# Mutating a nanobody against a bacterial DUF4258 protein

## The starting design

The starting design was a nanobody (VHH) directed at a largely helical patch on a bacterial DUF4258 domain-containing protein. All structures and effects on binding described here were predicted by computation, and none was measured. Residues are numbered sequentially along each chain, not by an antibody scheme.

Target sequence: MKVLQQMRQAIRQQKYRISSHANDEMADDFLEAADIENIIFTGKIMRKFTHDPRGARYEVLGDTMDSRRAYAVCRLLASGTFLIITAYVEEKR

Starting nanobody: QVQLQESGGGLVQAGGSLRLSCAASGISISDNILAWYRQTPGKQRERIAIINPVGSKYYVDSVKGRFTISRDDAKNTMYLQMNSLIPEDTAVYYCNLIYVSDGGSEEFWGRGTQVTVSS

Folding the sequences together gives this model.
């Protein structure tokens, strides 16, 4: 199963967490949990970061529920939990 | 072949209510994103409500609190309950399904249903 499909499955099963750091960043951009869900459902993996000692991280660009473009930086944990590390609205093209 | 068919439109007095339905065939609405759009002459089509596969919903400010989007995956049908209608709600209403694939996303549209709100 492709990584993006695994992320989407985690969202469908409600097996995802938003870190406290991600919640702080989301508040600044008026992003809610539903926006994270939509970013993952509509998005594409734009970057993979392999040098994190906690394993690979993924940057996903997709659409919010209110039609803004936004990034979610996330990881699939070994437990099967999908962790949102940060999220923010795309500000440049 | 995918088809979306809206129904439930018509003429209604201000303050009244209508319930729109969007029946899908040739595709399951399960696991897909659904939305209602509306369009008035001379303006671009605007998305007014969206519901995702887990039931999360969003509404534009102009309809929030008056309109309710819902889905019945067993009947393969989406709904829009429109309450407290005002003349500014007069438009053609379209249902929209976003099918998300590994290579991107694909949108499907209904043919639209007219809603006319008289003062």
């Amino acid at each position: 199963m492709k990584v993006l499909q695994q992320m989407r499955q985690a969202i469908r099963q409600q097996k995802y967490r938003i870190s406290s750091h991600a919640n702080d960043e989301m508040a600044d951009d008026f992003l809610e949990a539903a926006d994270i869900e939509n970013i993952i459902f509509t998005g594409k993996i734009m970057r993979k970061f392999t040098h994190d000692p906690r394993g690979a991280r993924y940057e996903v660009l997709g659409d919010t529920m209110d039609s803004r473009r936004a990034y979610a930086v996330c990881r699939l944990l070994a437990s099967g939990t999908f962790l949102i590390i940060t999220a923010y609205v795309e500000e440049k093209r | 072949q995918v088809q979306l068919q809206e129904s439930g439109g018509g003429l209604v007095q201000a303050g009244g209510s209508l319930r729109l339905s969007c029946a899908a065939s040739g595709i399951s609405i399960s696991d897909n994103i659904l939305a209602w759009y509306r369009q008035t002459p001379g303006k671009q089509r605007e998305r007014i409500a969206i519901i995702n596969p887990v039931g999360s919903k969003y509404y534009v400010d102009s309809v929030k609190g008056r309109f309710t989007i819902s889905r019945d995956d067993a009947k393969n049908t989406m709904y829009l309950q429109m309450n407290s209608l005002i003349p500014e709600d007069t438009a053609v209403y379209y249902c929209n399904l976003i099918y998300v694939s590994d290579g991107g996303s694909e949108e499907f549209w209904g043919r639209g249903t007219q809603v006319t709100v008289s003062s």

In CDR1, Asp31 paired with target Arg12. CDR2 spanned the site: Asn52 and Ser56 hydrogen-bonded to target Glu37, Pro53 rested on Phe41, Val54 on Arg12, and Tyr58 on the target loop carrying Met65 and Asp66. Framework Arg47 hydrogen-bonded to the target's Met65 backbone and Ser67. From CDR3, Val100 reached target Arg8 and Phe41, and Asp102 reached Lys2 and Gln5.

Each mutant was made from, and compared with, the parent sequence, meaning the best design up to that point. All mutations were in the nanobody.

## Val54→Ser and Asp102→Asn

Val54 had leaned on target Arg12, while Asp102 formed a salt bridge with Lys2 and a hydrogen bond with Gln5. Predicted affinity fell. Ser54 found a hydrogen bond to Glu37, but neutral Asn102 merely rested against Gln5, and nanobody Asp31 lost its packing and backbone hydrogen bond with Arg12. These losses probably outweighed the gains.

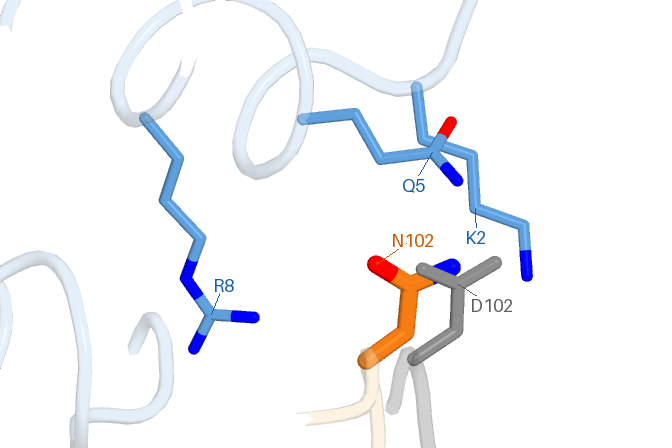
Asp102→Asn near target Lys2, Gln5 and Arg8, with the old side chain gray, the new one orange and target residues blue. Only one of the repeated predictions is pictured each time, with dashes for its possible hydrogen bonds; the text follows the consensus of the predictions, so the two can differ.

## Val54→Trp, Val100→Trp and Asp102→Ser

This mutant replaced the valine beside target Arg12, the valine against Arg8 and Phe41, and the aspartate paired with Lys2. Predicted affinity fell steeply, and no reliable binding mode emerged. Two indole rings may have been too bulky for sites that had held valines.

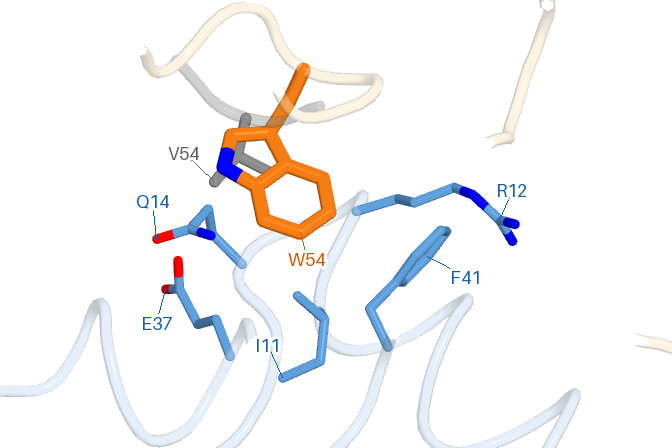
Val54→Trp with target Ile11, Arg12, Gln14, Glu37 and Phe41.

## Ser56→Gly, Lys57→Val and Tyr58→Lys

Of these CDR2 neighbours, Ser56 touched target Ala34 and Glu37, Lys57 grazed Met65, and Tyr58 covered Met65 and Asp66. The result was a large fall in predicted affinity, with the nanobody's placement left uncertain. Removing a hydrogen bond and an aromatic contact together may have loosened this side of the loop.

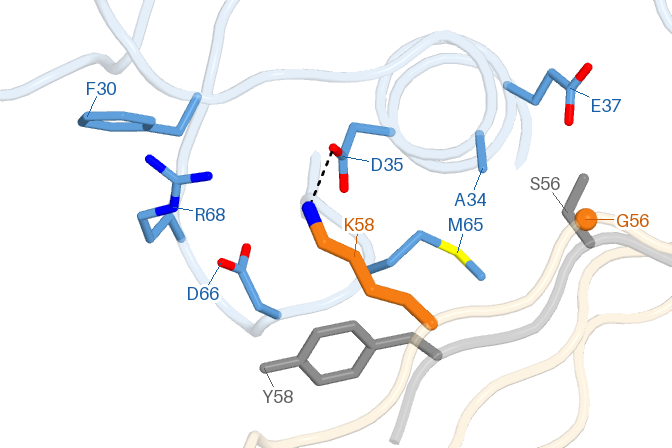
Tyr58→Lys and Ser56→Gly with target Ala34, Glu37, Met65 and Asp66.

## Ile33→Trp, Asn52→Arg and Tyr58→Phe

Ile33 in CDR1 lay just within reach of target Asn38, Phe41 and Thr42; Asn52 bonded to Glu37, and Tyr58 lay on the Met65 loop. Predicted affinity fell sharply, and no dependable complex was obtained. Phenylalanine preserves the ring, so crowding by tryptophan and arginine seemed the likelier cause.

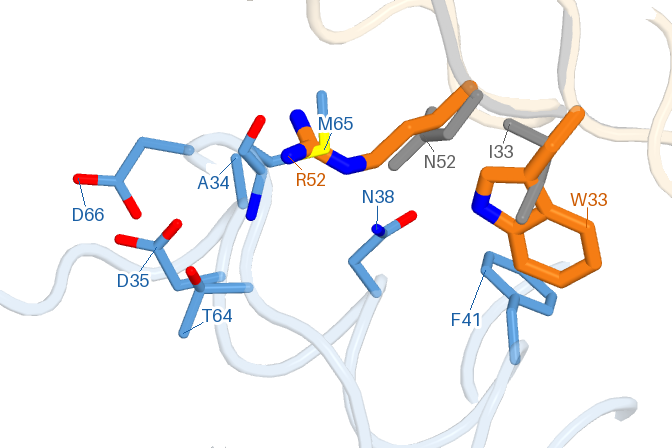
Ile33→Trp and Asn52→Arg, overlaid on the parent's pose, with target Ala34, Asn38, Phe41 and Met65.

## Val54→Thr, Ser56→Lys and Val100→Ile

The outgoing residues contacted target Arg12 (Val54), Ala34 and Glu37 (Ser56), and Arg8 and Phe41 (Val100). Predicted affinity rose, and this mutant became the parent sequence.

Thr54 packed against Ile11 and Glu37 and hydrogen-bonded to the latter, as suits a side chain with both a methyl and a hydroxyl. Lys56 lay along Ala34 and formed a salt bridge with Glu37, while Ile100 kept the valine's partners. Better pairing of Glu37 was a plausible explanation, although no mutation was tested alone.

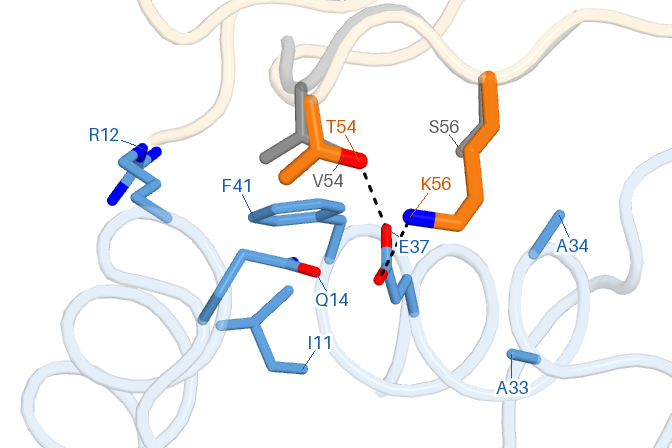
Val54→Thr and Ser56→Lys with target Ile11, Arg12, Ala34 and Glu37.

## Asp31→Gly and Ser105→Asn

Asp31 had held target Arg12 through packing, a salt bridge and a backbone hydrogen bond, whereas Ser105 in CDR3 had no stable partner. Predicted affinity rose, and both mutations were carried forward. Gly31 retained only the backbone bond, and Asn105 gained a hydrogen bond to the Phe41 backbone. The salt bridge thus appeared dispensable, perhaps because exposed ion pairs compete with water.

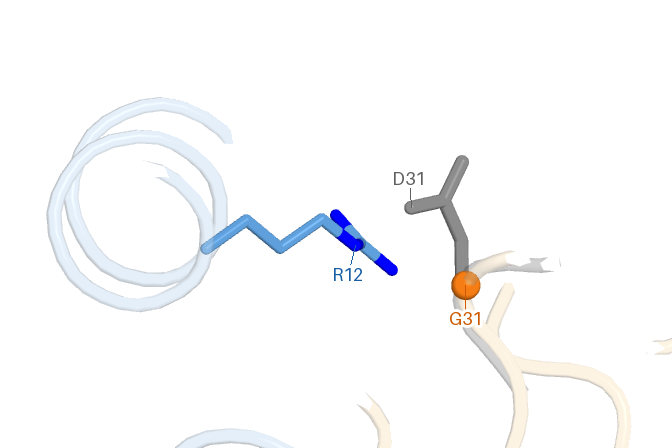
Asp31→Gly beside target Arg12.

## Asn52→Leu and Tyr58→Ser

In the parent, Asn52 bonded to target Glu37 and touched Met65, and Tyr58 covered Met65 and Asp66. Predicted affinity was essentially unchanged, so the parent was retained.

Leu52 exchanged the hydrogen bond for packing against Ala34, Asn38 and Met65, while Ser58 reached only Met65. Nanobody Ile33 settled onto Phe41 and Lys56 bonded to Gln14, but Arg47 released Ser67. Better packing around position 52 may have offset the missing ring.

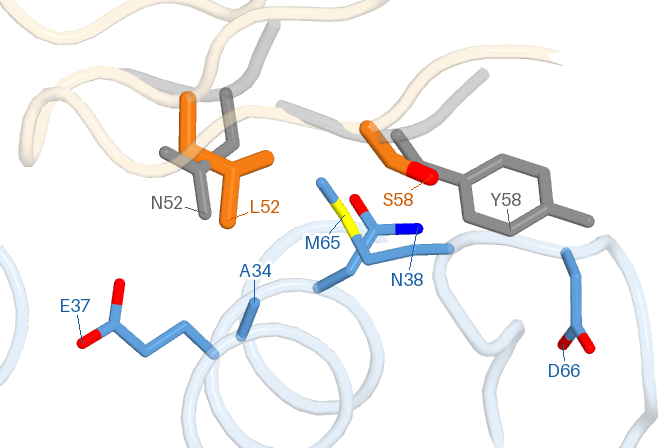
Asn52→Leu and Tyr58→Ser with target Ala34, Glu37, Asn38, Met65 and Asp66.

## Ile33→Thr and Tyr58→Ser

Here the isoleucine skirting target Asn38, Phe41 and Thr42 was changed along with the tyrosine on Met65 and Asp66. Predicted affinity fell heavily, leaving no trustworthy pose. Ser58 had been tolerated beside Leu52, which suggested either that Ile33 mattered more than its light contacts implied or that losing the ring required compensation.

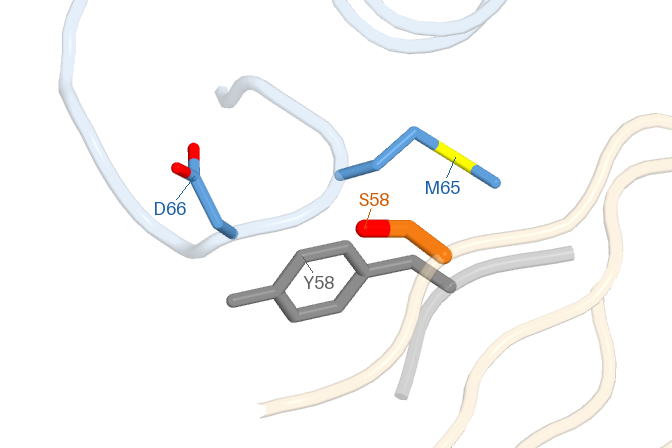
Tyr58→Ser with target Met65 and Asp66.

## Gly31→Gln, Pro53→Gly and Tyr58→Thr

Gly31 bonded through its backbone to target Arg12, Pro53 sat on Phe41, and Tyr58 on the Met65 loop. A steep fall in predicted affinity followed, and the complex could not be modelled with confidence. Exchanging proline for glycine removes both a nonpolar ring and a backbone restraint, which may have compounded the loss of the tyrosine.

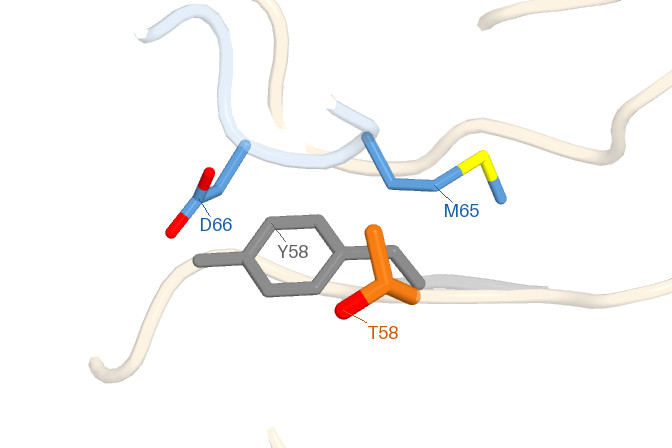
Tyr58→Thr with target Met65 and Asp66.

## Ile33→Val, Asn52→Asp and Tyr58→Gly

These mutations altered the light contact of Ile33 near target Phe41, the bond from Asn52 to Glu37, and the packing of Tyr58 on Met65 and Asp66. Predicted affinity fell markedly, with no convincing docked arrangement. Aspartate would bring a negative charge near Glu37, and the other two changes removed packing surface.

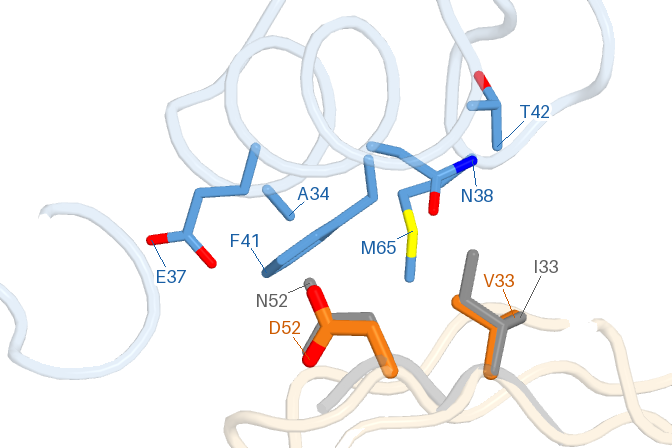
Asn52→Asp and Ile33→Val, overlaid on the parent's pose, with target Glu37, Asn38, Phe41 and Met65.

## Asn52→Leu, Ile98→Leu and Gly103→Ala

Asn52 contacted target Glu37 and Met65, while Ile98 and Gly103 in CDR3 made no lasting contact. Predicted affinity rose substantially, and the mutant became the new parent sequence.

Leu52 again nestled against Ala34, Asn38 and Met65. As before, nanobody Ile33 met Phe41, Lys56 bonded to Gln14 and Arg47 let go of Ser67; Lys56 also reached Ala33. Leu98 only brushed Thr42, and Ala103 had no steady partner. Leucine packing with Tyr58 still in place was the most visible explanation, but the CDR3 mutations may have contributed by shaping their loop.

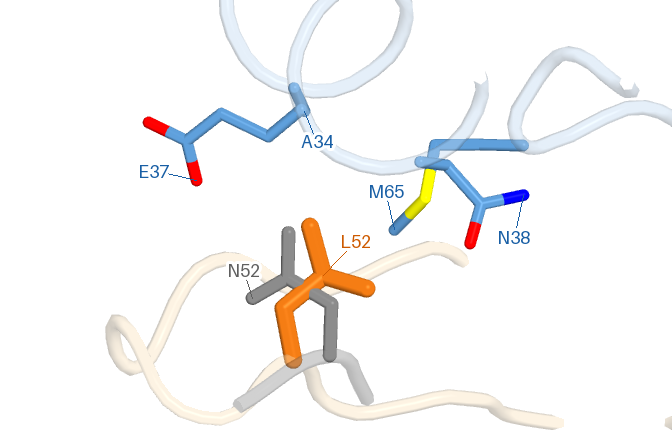
Asn52→Leu with target Ala34, Glu37, Asn38 and Met65.

## Ile33→Thr and Lys56→Leu

Ile33 now packed against target Phe41, and Lys56 engaged Gln14, Ala33, Ala34 and Glu37. Predicted affinity fell, and the parent stayed. Thr33 lost steady contact with the target, and Leu56 kept only Ala34, having no amino group for the salt bridge or hydrogen bond. Either loss could have been responsible, and the restored bond from nanobody Arg47 to Ser67 did not make up for them.

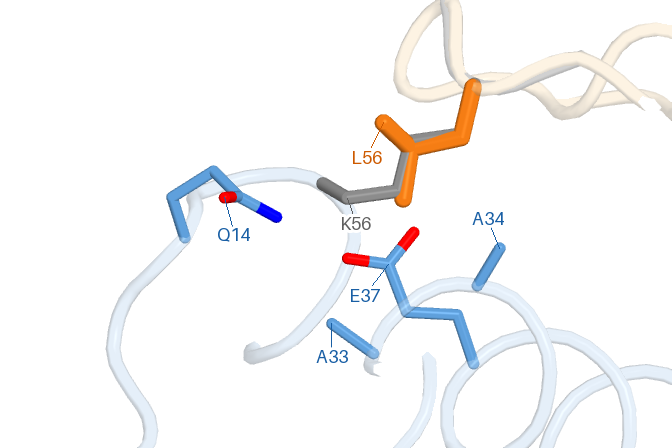
Lys56→Leu with target Gln14, Ala33, Ala34 and Glu37.

## Ile50→Tyr, Leu52→Ile and Leu98→Asn

Ile50 in CDR2 grazed target Asn38 and Met65, Leu52 packed against both and Ala34, and Leu98 skimmed Thr42. Predicted affinity fell severely, and no binding mode could be assigned with confidence. A bulky tyrosine beside a β-branched residue may have spoiled the fit around Met65, though Asn98 could also have contributed.

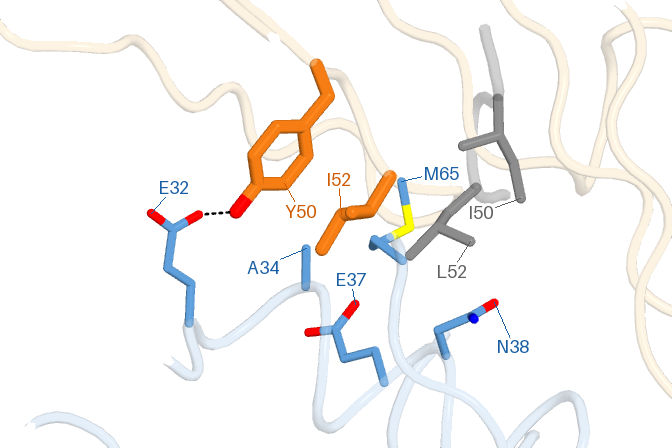
Leu52→Ile and Ile50→Tyr with target Ala34, Asn38 and Met65.

## Gly31→Arg, Thr54→Ser and Tyr58→Gln

Gly31 bonded to target Arg12, Thr54 engaged Ile11 and Glu37, and Tyr58 lay over Met65 and Asp66. There was a large fall in predicted affinity.

The nanobody shifted, and Arg31, though keeping the backbone bond, pressed a positive charge against Arg12. Ser54 still bonded to Glu37 but packed only on Ile11, and Gln58 lost Asp66. Nanobody Ile33 and Asn105 lost their hold on Phe41, as did Leu52 on Asn38. Charge repulsion and thinner packing probably acted together.

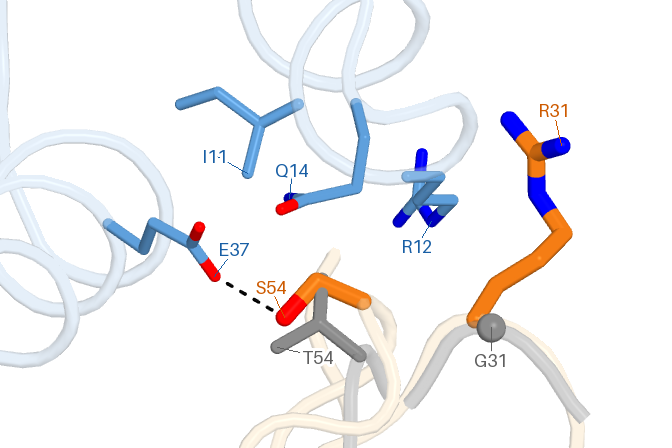
Thr54→Ser and Gly31→Arg with target Ile11, Arg12, Gln14 and Glu37.

## Leu52→Val, Tyr58→Arg and Asp102→Leu

Leu52 and Tyr58 both packed on target Met65 and nearby residues, while Asp102 by this stage only rested against Gln5. Predicted affinity fell sharply, and the docking became unreliable. Valine may have been too short to replace leucine, especially with the tyrosine ring also gone.

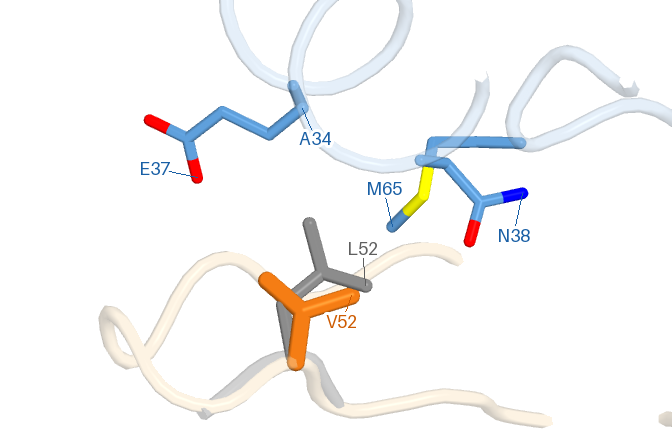
Leu52→Val, overlaid on the parent's pose, with target Ala34, Glu37, Asn38 and Met65.

## Ile33→Leu, Lys56→Trp and Tyr58→Met

Ile33 sat against target Phe41, Lys56 stretched over Ala33 and Ala34 while bonding to Gln14 and Glu37, and Tyr58 covered Met65 and Asp66. Predicted affinity fell a long way.

Leu33 made only glancing contacts, and nanobody Leu52 lost Asn38. Trp56 kept Ala34 and hydrogen-bonded to Glu37 but could not form a salt bridge. Met58 retained both of the tyrosine's partners, so the contacts pointed more towards positions 33 and 56.

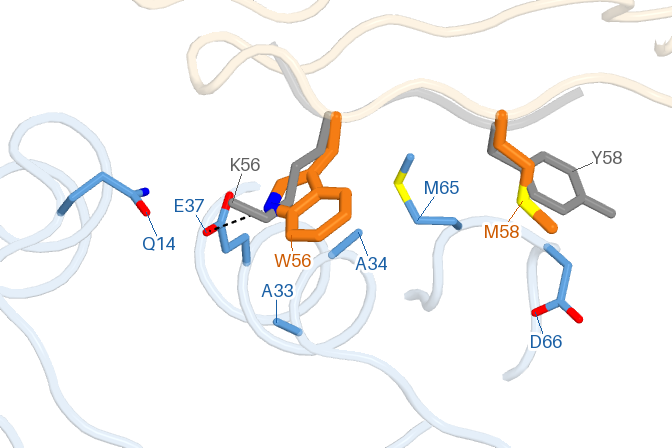
Lys56→Trp and Tyr58→Met with target Gln14, Ala34, Glu37, Met65 and Asp66.

## The final design

The best design was the mutant that introduced Asn52→Leu, Ile98→Leu and Gly103→Ala, inheriting Asp31→Gly, Val54→Thr, Ser56→Lys, Val100→Ile and Ser105→Asn. Its interface was modelled with confidence, and its predicted affinity was far above that of the starting design.

Final nanobody: QVQLQESGGGLVQAGGSLRLSCAASGISISGNILAWYRQTPGKQRERIAIILPTGKKYYVDSVKGRFTISRDDAKNTMYLQMNSLIPEDTAVYYCNLLYISDAGNEEFWGRGTQVTVSS

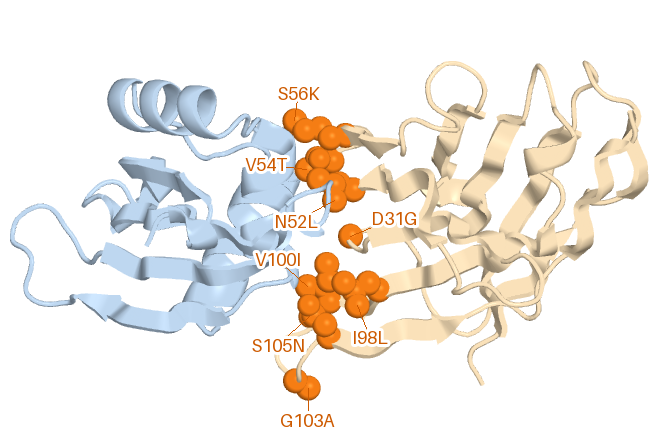
The final complex, with the target pale blue, the nanobody pale orange and side chains that differ from the start as orange spheres.

## What the target wants from a binder

Because mutations always came in groups, preferences at single positions remained inferences. The predictions favoured an interface centred on CDR2, with leucine at 52 against target Ala34, Asn38 and Met65, and with threonine at 54 and lysine at 56 offering a hydroxyl and a positive charge to Glu37. They favoured nonpolar cover for target Phe41 from nanobody Ile33, Pro53 and Ile100, with Asn105 bonding to its backbone. At position 31, glycine's backbone bond to target Arg12 sufficed, while Arg47 and Asp102 held the edges at target Met65 and Gln5.

Tyrosine was the safest choice at 58, over target Met65 and Asp66: every mutant lacking it fell steeply in predicted affinity except the one pairing Ser58 with Leu52. The predictions also disfavoured combinations that replaced Ile33 or Lys56, put charged or β-branched residues at 52, placed a positive charge beside target Arg12, or introduced large aromatic rings at 33, 50, 54, 56 or 100.